User: The target is the lysozyme inhibitor LprI-like N-terminal domain-containing protein from Beggiatoa: MHLRTLFLYSLPFLFYTVTAVSAEGTPKVDCNDPQSTYEINYCAEKAYQSADAALNRAYKNLMNSGLSAEEQALLKTAQRTWIKFRDEHCEYAVYGARGGTGFSGFLNACLQDMTEERIRSLEKSYLE

The starting design is a 64-residue minibinder: MSKDYIIDRFLKNFPPEKQKQMYKVLKEVEEKGEFTEEDLRRASEILGDPDLAYSILKRYLKNR

Co-folded model of the target and the binder:
């Protein structure tokens, strides 16, 4: 009968601590091959986040394009109003998916589509 | 492709084979003007989620 056997049994508490705190065990999602509705929703969110970042860059490029202070104020107000419209429209447009497993995916799909269209609108030349 | 940009954007997150299979179901459901338990079963197998399949089929017919 070995004293070391009893010592090894007492280590399960330490083993629980290590496994419980690690976020590193979360699988990386491959958006080329999502495996579940969770991964589908995750990929939809990432796609929207990418489009939103591109919108922010397009907006900053316009603000830095030599606009007057009055032109900047008008663009800022227009963009704030449009962001509110986008968010409210998409909540309405996907309302029927509320409470379902795909709700986040539908919402982010709507947000991405509207955001990509807005980028094109902002980059459209009004001077010929 | 479908008549619903939100469904189209959402389905882009699936592998291409599942996209193709799902659009076949959506076309058939549109032509019938309704979906049956068999249509729901087919969509559920394609998407791997019966709740998601119901949401897509219900939305697609509502917005036609």
């Amino acid at each position: 009968m070995h004293l070391r056997t009893l010592f090894l049994y007492s280590l399960p508490f330490l083993f629980y601590t290590v496994t419980a705190v690690s976020a590193e065990g979360t699988p990386k999602v491959d958006c080329n091959d999502p495996q579940s509705t969770y991964e589908i929703n995750y990929c939809a969110e990432k796609a929207y986040q990418s489009a939103d970042a591109a919108l922010n860059r397009a907006y900053k490029n316009l603000m830095n394009s030599g606009l007057s202070a009055e032109e900047q104020a008008l663009l800022k107000t227009a963009q704030r109003t449009w962001i509110k419209f986008r968010d409210e429209h998409c909540e309405y447009a996907v309302y029927g998916a509320r409470g379902g497993t795909g709700f986040s995916g539908f919402l982010n799909a709507c947000l991405q589509d509207m955001t990509e269209e807005r980028i094109r609108s902002l980059e459209k030349s009004y001077l010929e | 492709m479908s008549k619903d940009y939100i469904i189209d954007r959402f389905l882009k997150n699936f592998p291409p084979e599942k996209q193709k299979q799902m659009y076949k179901v959506l076309k058939e459901v549109e032509e019938k003007g309704e979906f049956t338990e068999e249509d729901l079963r087919r969509a559920s197998e394609i998407l791997g989620d019966p709740d998601l399949a119901y949401s897509i089929l219900k939305r697609y017919l509502k917005n036609r």

Where does it sit?

Model: Binder helices 1 and 4 lie against target helices bearing Ile40, Val94, Phe106 and Cys110, beside the target's Thr101 loop. All structures and outcomes here are computed, and none is measured.

User: Binder Arg9, in helix 1, forms salt bridges with target Asp113 and Glu116. Binder Arg59, in helix 4, hydrogen-bonds to the target's Ala93 backbone. Would R9T/R59M be a gain or a loss for binding?

Model: A predicted gain, making this the working design. Thr9 gives up the salt bridges but still touches target Ala109 and Gln112. Met59 meets target Phe106, and binder Tyr5 gains a hydrogen bond to target His89. Added nonpolar packing may outweigh the lost bonds, though neither mutation can be credited alone.

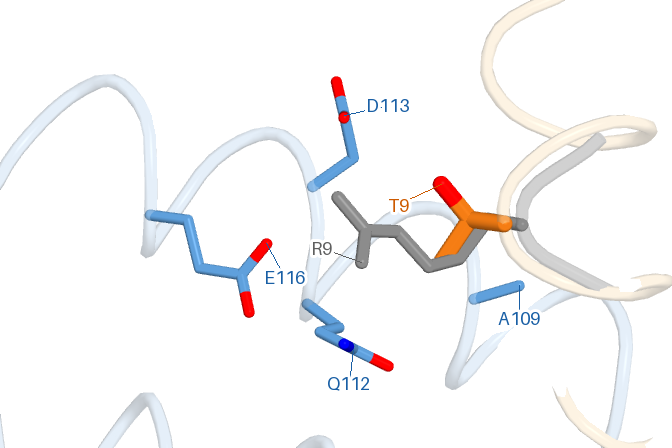
R9T near target Asp113 and Glu116, with the old side chain gray, the new one orange and target residues blue. The close-ups each come from a single predicted structure, whose polar contacts are dashed; the text counts only contacts that most of the models share.

User: In helix 1, Tyr5 also touches target Cys110 and Asp113, while Phe10 rests against target Ile40, Gly105 and Phe106. Is Y5H/F10T expected to keep, gain or lose binding?

Model: Likely to lose a great deal. No reliable placement emerges, perhaps because threonine cannot fill the space Phe10 occupies.

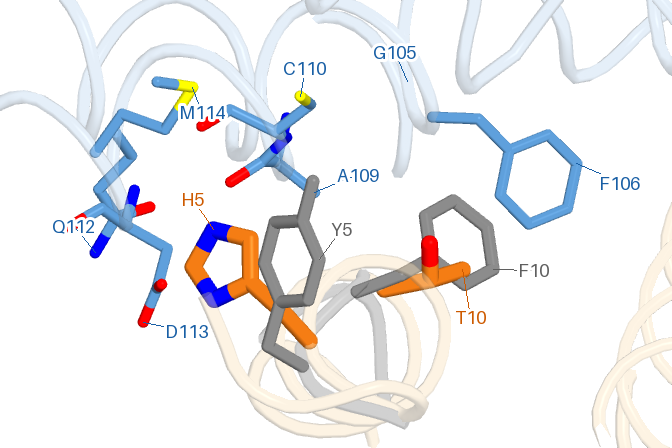
Y5H/F10T laid onto the working design's pose, near target Phe106 and Cys110.

User: Ile6, in helix 1, contacts target Ala93, Val94, Phe106 and Cys110. Would binding be better or worse after I6Y/F10M?

Model: Far worse, by prediction, with no dependable pose. Tyrosine may crowd position 6, and methionine lacks Phe10's flat face.

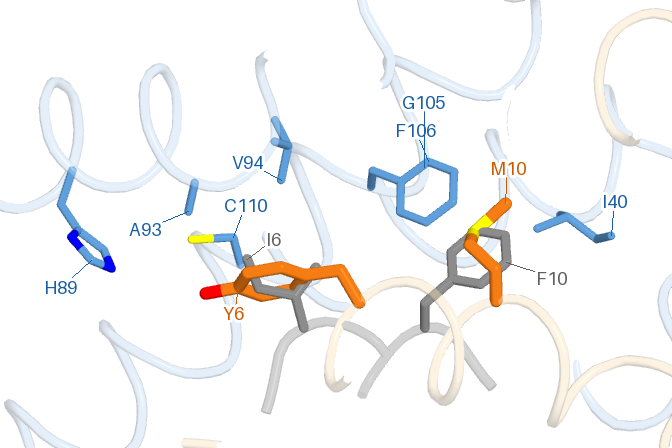
I6Y/F10M near target Ile40, Val94 and Phe106.

User: The binder's loop residue Asp49 hydrogen-bonds to target Thr37 and Thr101, and its helix 4 residue Ile56 touches target Phe106. Is D49N/I56V a gain or a loss?

Model: A large predicted loss. Both new residues keep those partners, though binder Asp51 and Leu52 lose packing against target Thr101 and Thr37, respectively. These small changes hardly explain the drop.

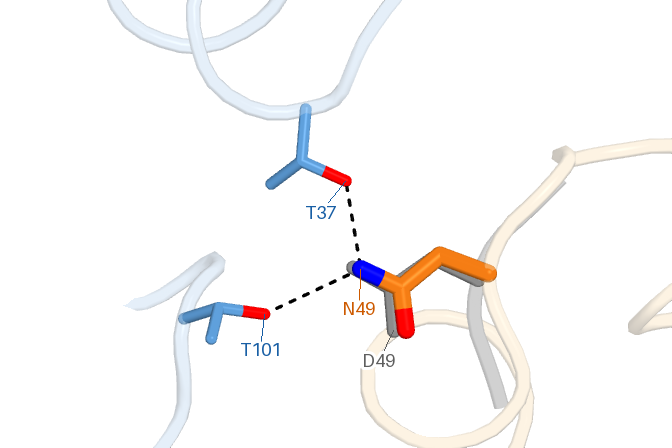
D49N beside target Thr37 and Thr101.

User: Tyr5 has its bond to target His89, while binder Asp39, in helix 3, makes no lasting contact. Should Y5P/D39Q keep, gain or lose binding?

Model: Likely to gain, and this mutant becomes the working design. Pro5 only grazes target Asp113, and Gln39 stays off the interface. Contacts are lost, so they don't explain the gain. Proline may suit this spot near the start of a helix, but its effect isn't isolated.

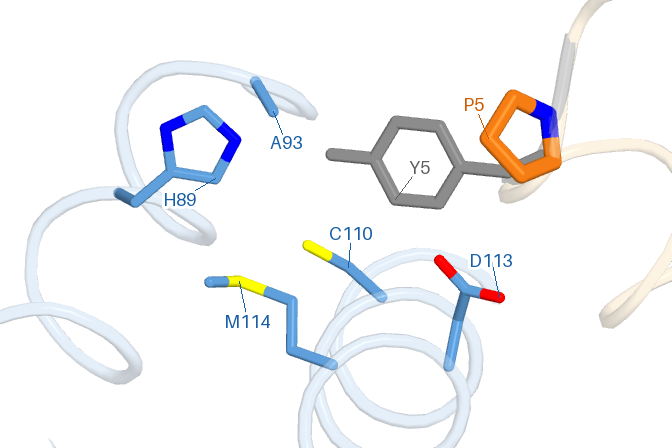
Y5P near target His89, Cys110 and Asp113.

User: Asn13, in helix 1, touches target Ile40, Cys43 and Ala44, and Phe14, in the following loop, meets that same Ile40. Better or worse after N13F/F14L?

Model: Worse, the prediction says. Phe13 trades target Ile40 for Ala47, and Leu14 scarcely reaches Ile40. Poorer coverage of that side chain may contribute.

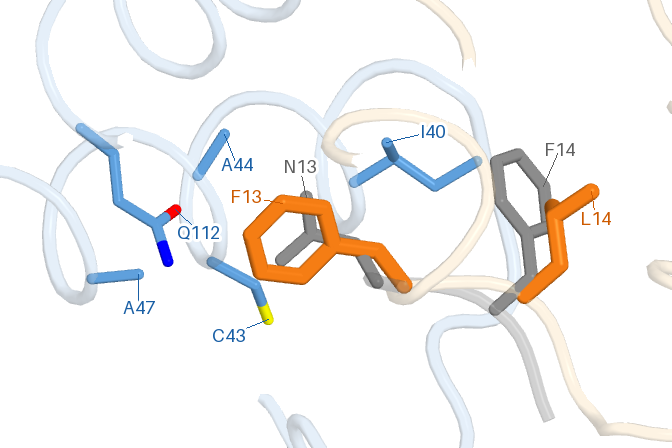
N13F/F14L near target Ile40, Ala44 and Ala47.

User: Ser55, in helix 4, lies against target Phe106. Would N13F/S55Q be a gain or a loss?

Model: A predicted loss. Phe13 keeps Asn13's partners and adds target Ala47, but Gln55 only brushes target Gly96, Ala97 and Phe106. Both N13F mutants separate binder Thr9 from target Gln112, suggesting that the ring nudges helix 1.

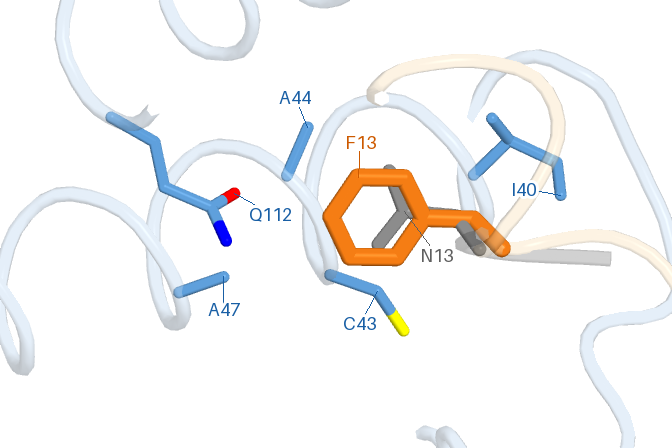
N13F near target Ile40, Ala47 and Gln112.

User: In helix 4, Asp51 hydrogen-bonds to the backbone and side chain of target Thr101, and Leu52 touches target Phe106. What is expected of D51R/L52Y?

Model: Likely to lose binding heavily. The binder shifts: Arg51 moves to target Phe103, while Tyr52 makes broad contact and hydrogen-bonds to target Asn41 and Gly105. Binder positions 49 and 51 both lose their bonds to target Thr101, which the new contacts apparently cannot replace.

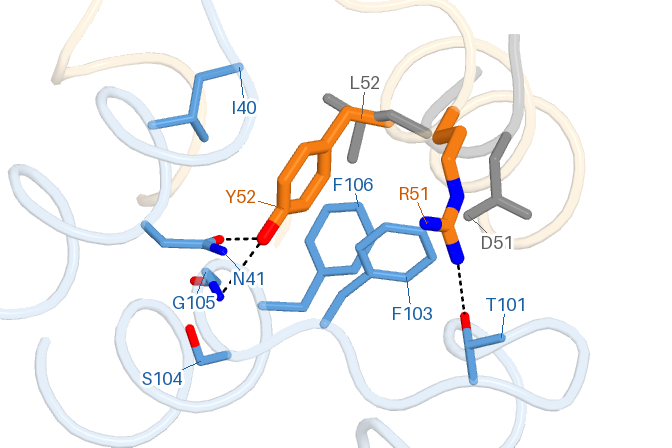
D51R/L52Y near target Asn41, Thr101 and Phe103.

User: Would binding be better or worse after N13Y/F14M, where both original residues touch target Ile40?

Model: Much worse, as modelled. Tyr13 hydrogen-bonds to target Gln112 but leaves target Cys43, and Met14 only skims Ile40. An added polar bond seems poor compensation for looser packing.

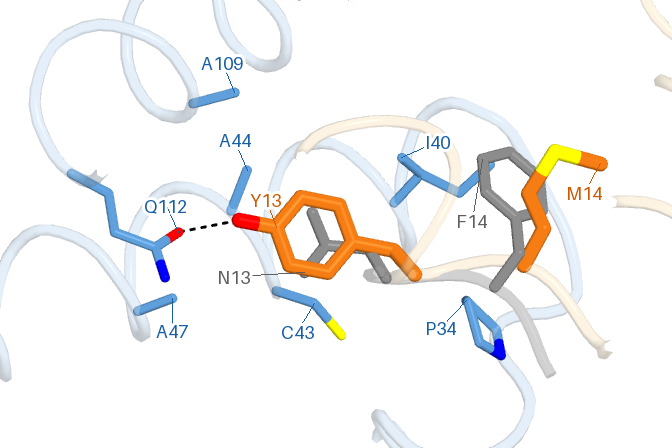
N13Y/F14M near target Ile40, Cys43 and Gln112.

User: F14E/D51E alters the residues facing target Ile40 and Thr101. Gain or loss?

Model: A large computed loss, leaving the pose uncertain. A charge probably suits Ile40 poorly, and glutamate's extra carbon may misalign the bonds to Thr101.

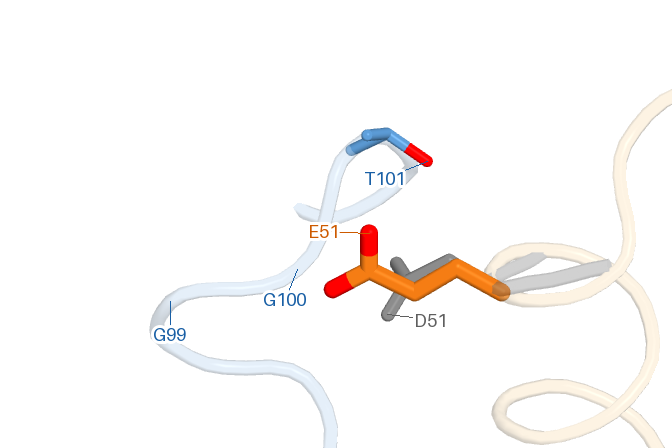
D51E beside target Gly99, Gly100 and Thr101.

User: In helix 4, Lys58 grazes target Gly96, and Met59 sits against target Val94 and Phe106. Should K58E/M59F keep, gain or lose binding?

Model: Likely to lose a lot. Phe59 keeps both partners and Glu58 has no stable contact, but binder Asp49 and Asp51 each lose a bond to target Thr101. The rigid ring or the reversed charge may displace the helix.

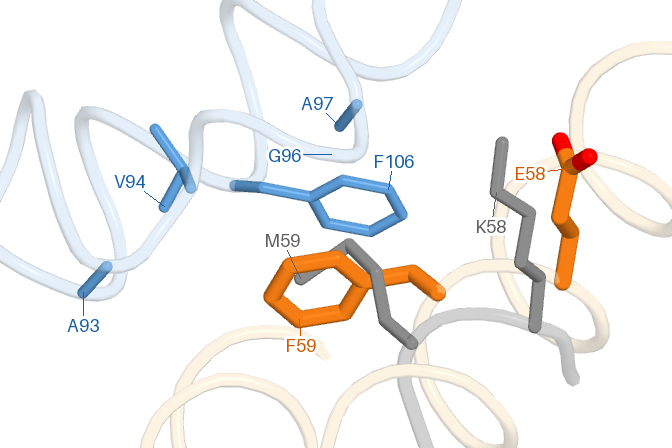
K58E/M59F near target Val94, Gly96 and Phe106.

User: Better or worse after N13R/K58E, pairing that charge reversal with a change to the asparagine facing target Ile40, Cys43 and Ala44?

Model: Predicted to be far worse. Arg13 retains those partners and Glu58 again holds none, so the contacts offer little explanation. K58E is common to both mutants but never appears alone.

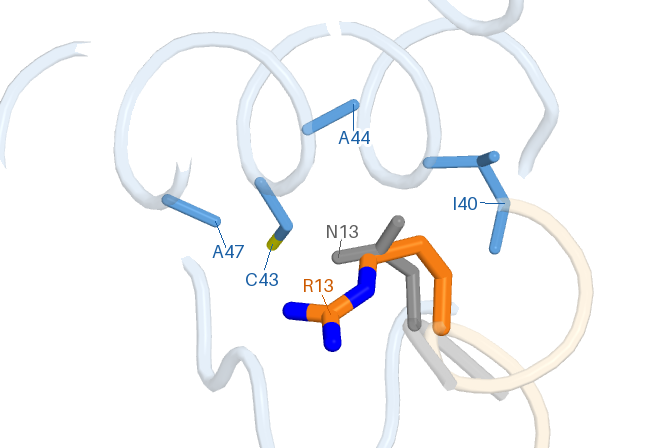
N13R near target Ile40, Cys43 and Ala44.

User: Would D51N/L52M, at the residues touching target Thr101 and Phe106, be a gain or a loss?

Model: Neither one: predicted binding is similar, and the working design stays unchanged. Asn51 preserves the Thr101 bonds, while Met52 moves to target Thr37, Ile40, Thr101 and Gly102. This suggests that size and hydrogen bonding matter more than charge at position 51.

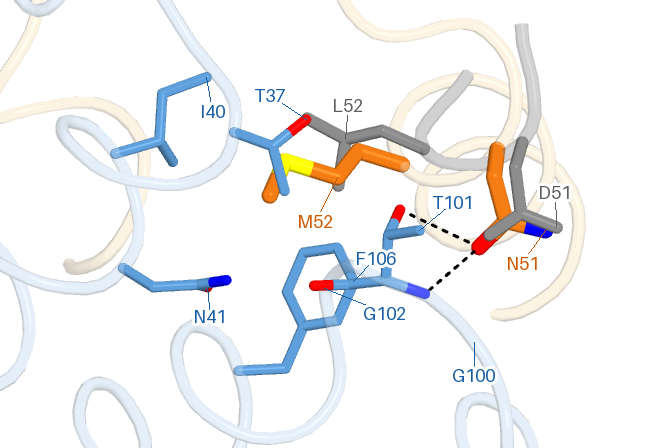
D51N/L52M near target Thr37, Ile40 and Thr101.

User: Binder Ser55 and Ile56 both touch target Phe106. How is S55A/I56N expected to fare?

Model: Likely to lose substantially. Both still reach Phe106, and Ala55 adds target Ala97, but binder Asp51 loses its bonds to target Thr101. Polar asparagine may sit badly against the ring and unsettle helix 4.

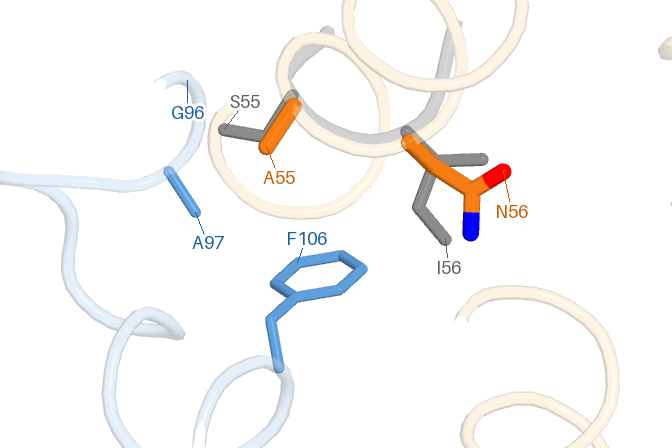
S55A/I56N near target Ala97 and Phe106.

User: Ile6 now touches target Val94 and Cys110, and Phe10 still spans target Ile40, Gly105 and Phe106. Better or worse after I6L/F10L?

Model: Far worse in the prediction, with no trustworthy placement. Both replacements are hydrophobic, so shape probably matters too.

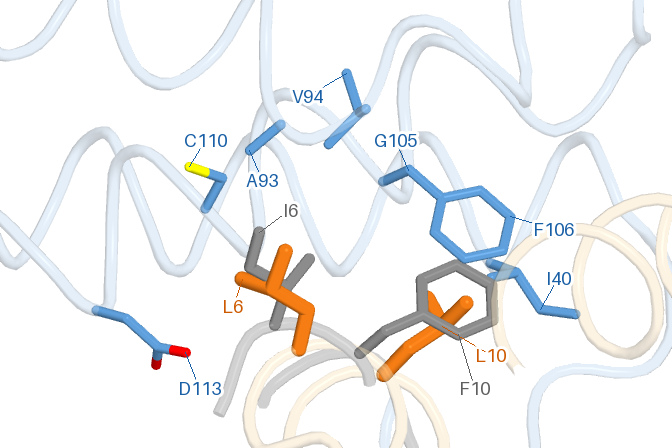
I6L/F10L near target Ile40, Val94 and Phe106.

User: Is F14H/L52K a gain or a loss, given that the originals lie against target Ile40 and Phe106?

Model: A large predicted loss, and the binder finds no convincing position. Burying polar or charged groups against these hydrophobic residues is probably costly.

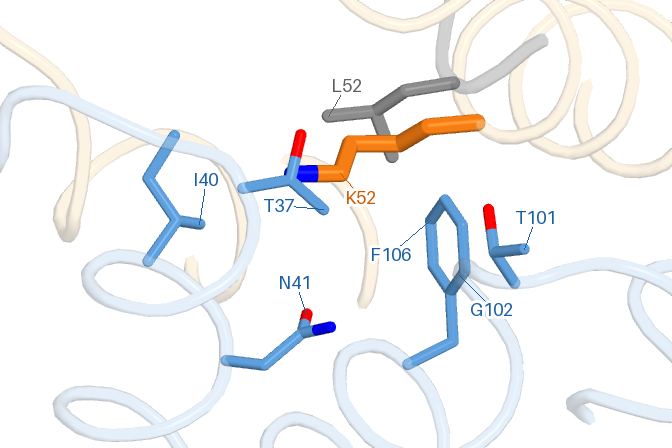
L52K near target Thr37, Ile40 and Phe106.

User: F10M/D51Y replaces the ring on target Phe106 and the aspartate bonded to target Thr101. Should it keep, gain or lose binding?

Model: Likely to lose badly. The pose is too uncertain to read contacts from, as with the other Phe10 mutants. Tyrosine may also be too long to reproduce Asp51's bonds.

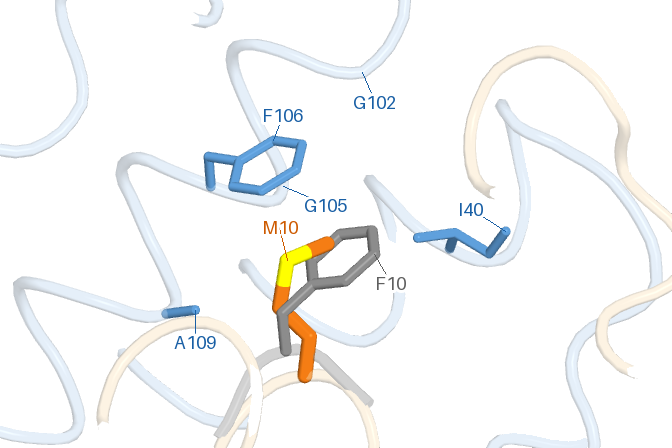
F10M near target Ile40, Gly105 and Phe106.

User: Better or worse after I6T/F14A, which shrinks the residues covering target Val94, Cys110 and Ile40?

Model: Much worse, as computed. Thr6 keeps target Cys110 but loses Val94, and Ala14 hardly reaches target Pro34 and Ile40. Lost hydrophobic bulk is the likely cause, despite new contacts from binder Ile7 and Pro15.

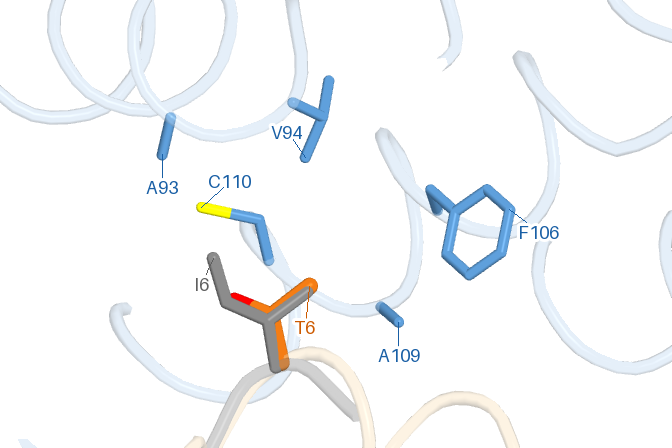
I6T near target Val94 and Cys110.

User: Which design comes out best, and what does this target want?

Model: The best carries Y5P/R9T/D39Q/R59M and is predicted to bind far better than the start, with a confidently modelled interface: MSKDPIIDTFLKNFPPEKQKQMYKVLKEVEEKGEFTEEQLRRASEILGDPDLAYSILKMYLKNR

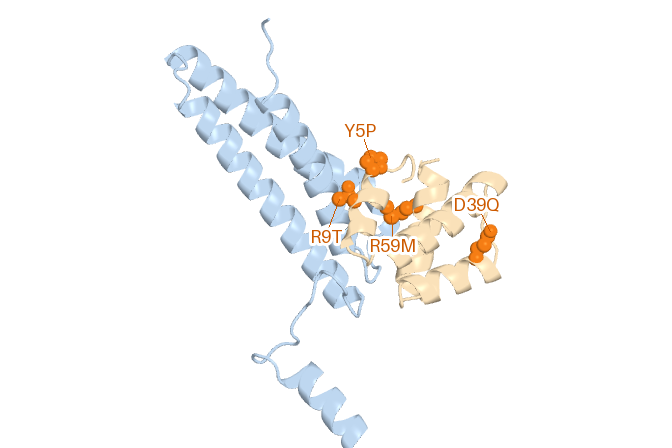
The final complex, with the target pale blue, the binder pale orange and side chains that differ from the start as orange spheres.

The predictions favor closely fitted hydrophobic packing beside a polar anchor, though paired mutations leave individual roles inferred. Binder Ile6 supplies a branched side chain for target Val94 and Cys110. Binder Phe10 and Phe14 supply rings for target Ile40, with Phe10 also covering target Gly105 and Phe106. The binder's aliphatic Leu52, Ile56 and Met59, together with its small Ser55, surround that same Phe106.

For the anchor, the predictions favor aspartate at binder position 49 and aspartate or asparagine at 51, bonded to target Thr101. Compact residues suit binder positions 9 and 13, and the starting salt bridges appear dispensable. The changes to avoid, by prediction, are replacing Phe10 or Phe14, adding bulk at 13 or 51, putting glutamate at 58, and making the hydrophobic contacts smaller or more polar.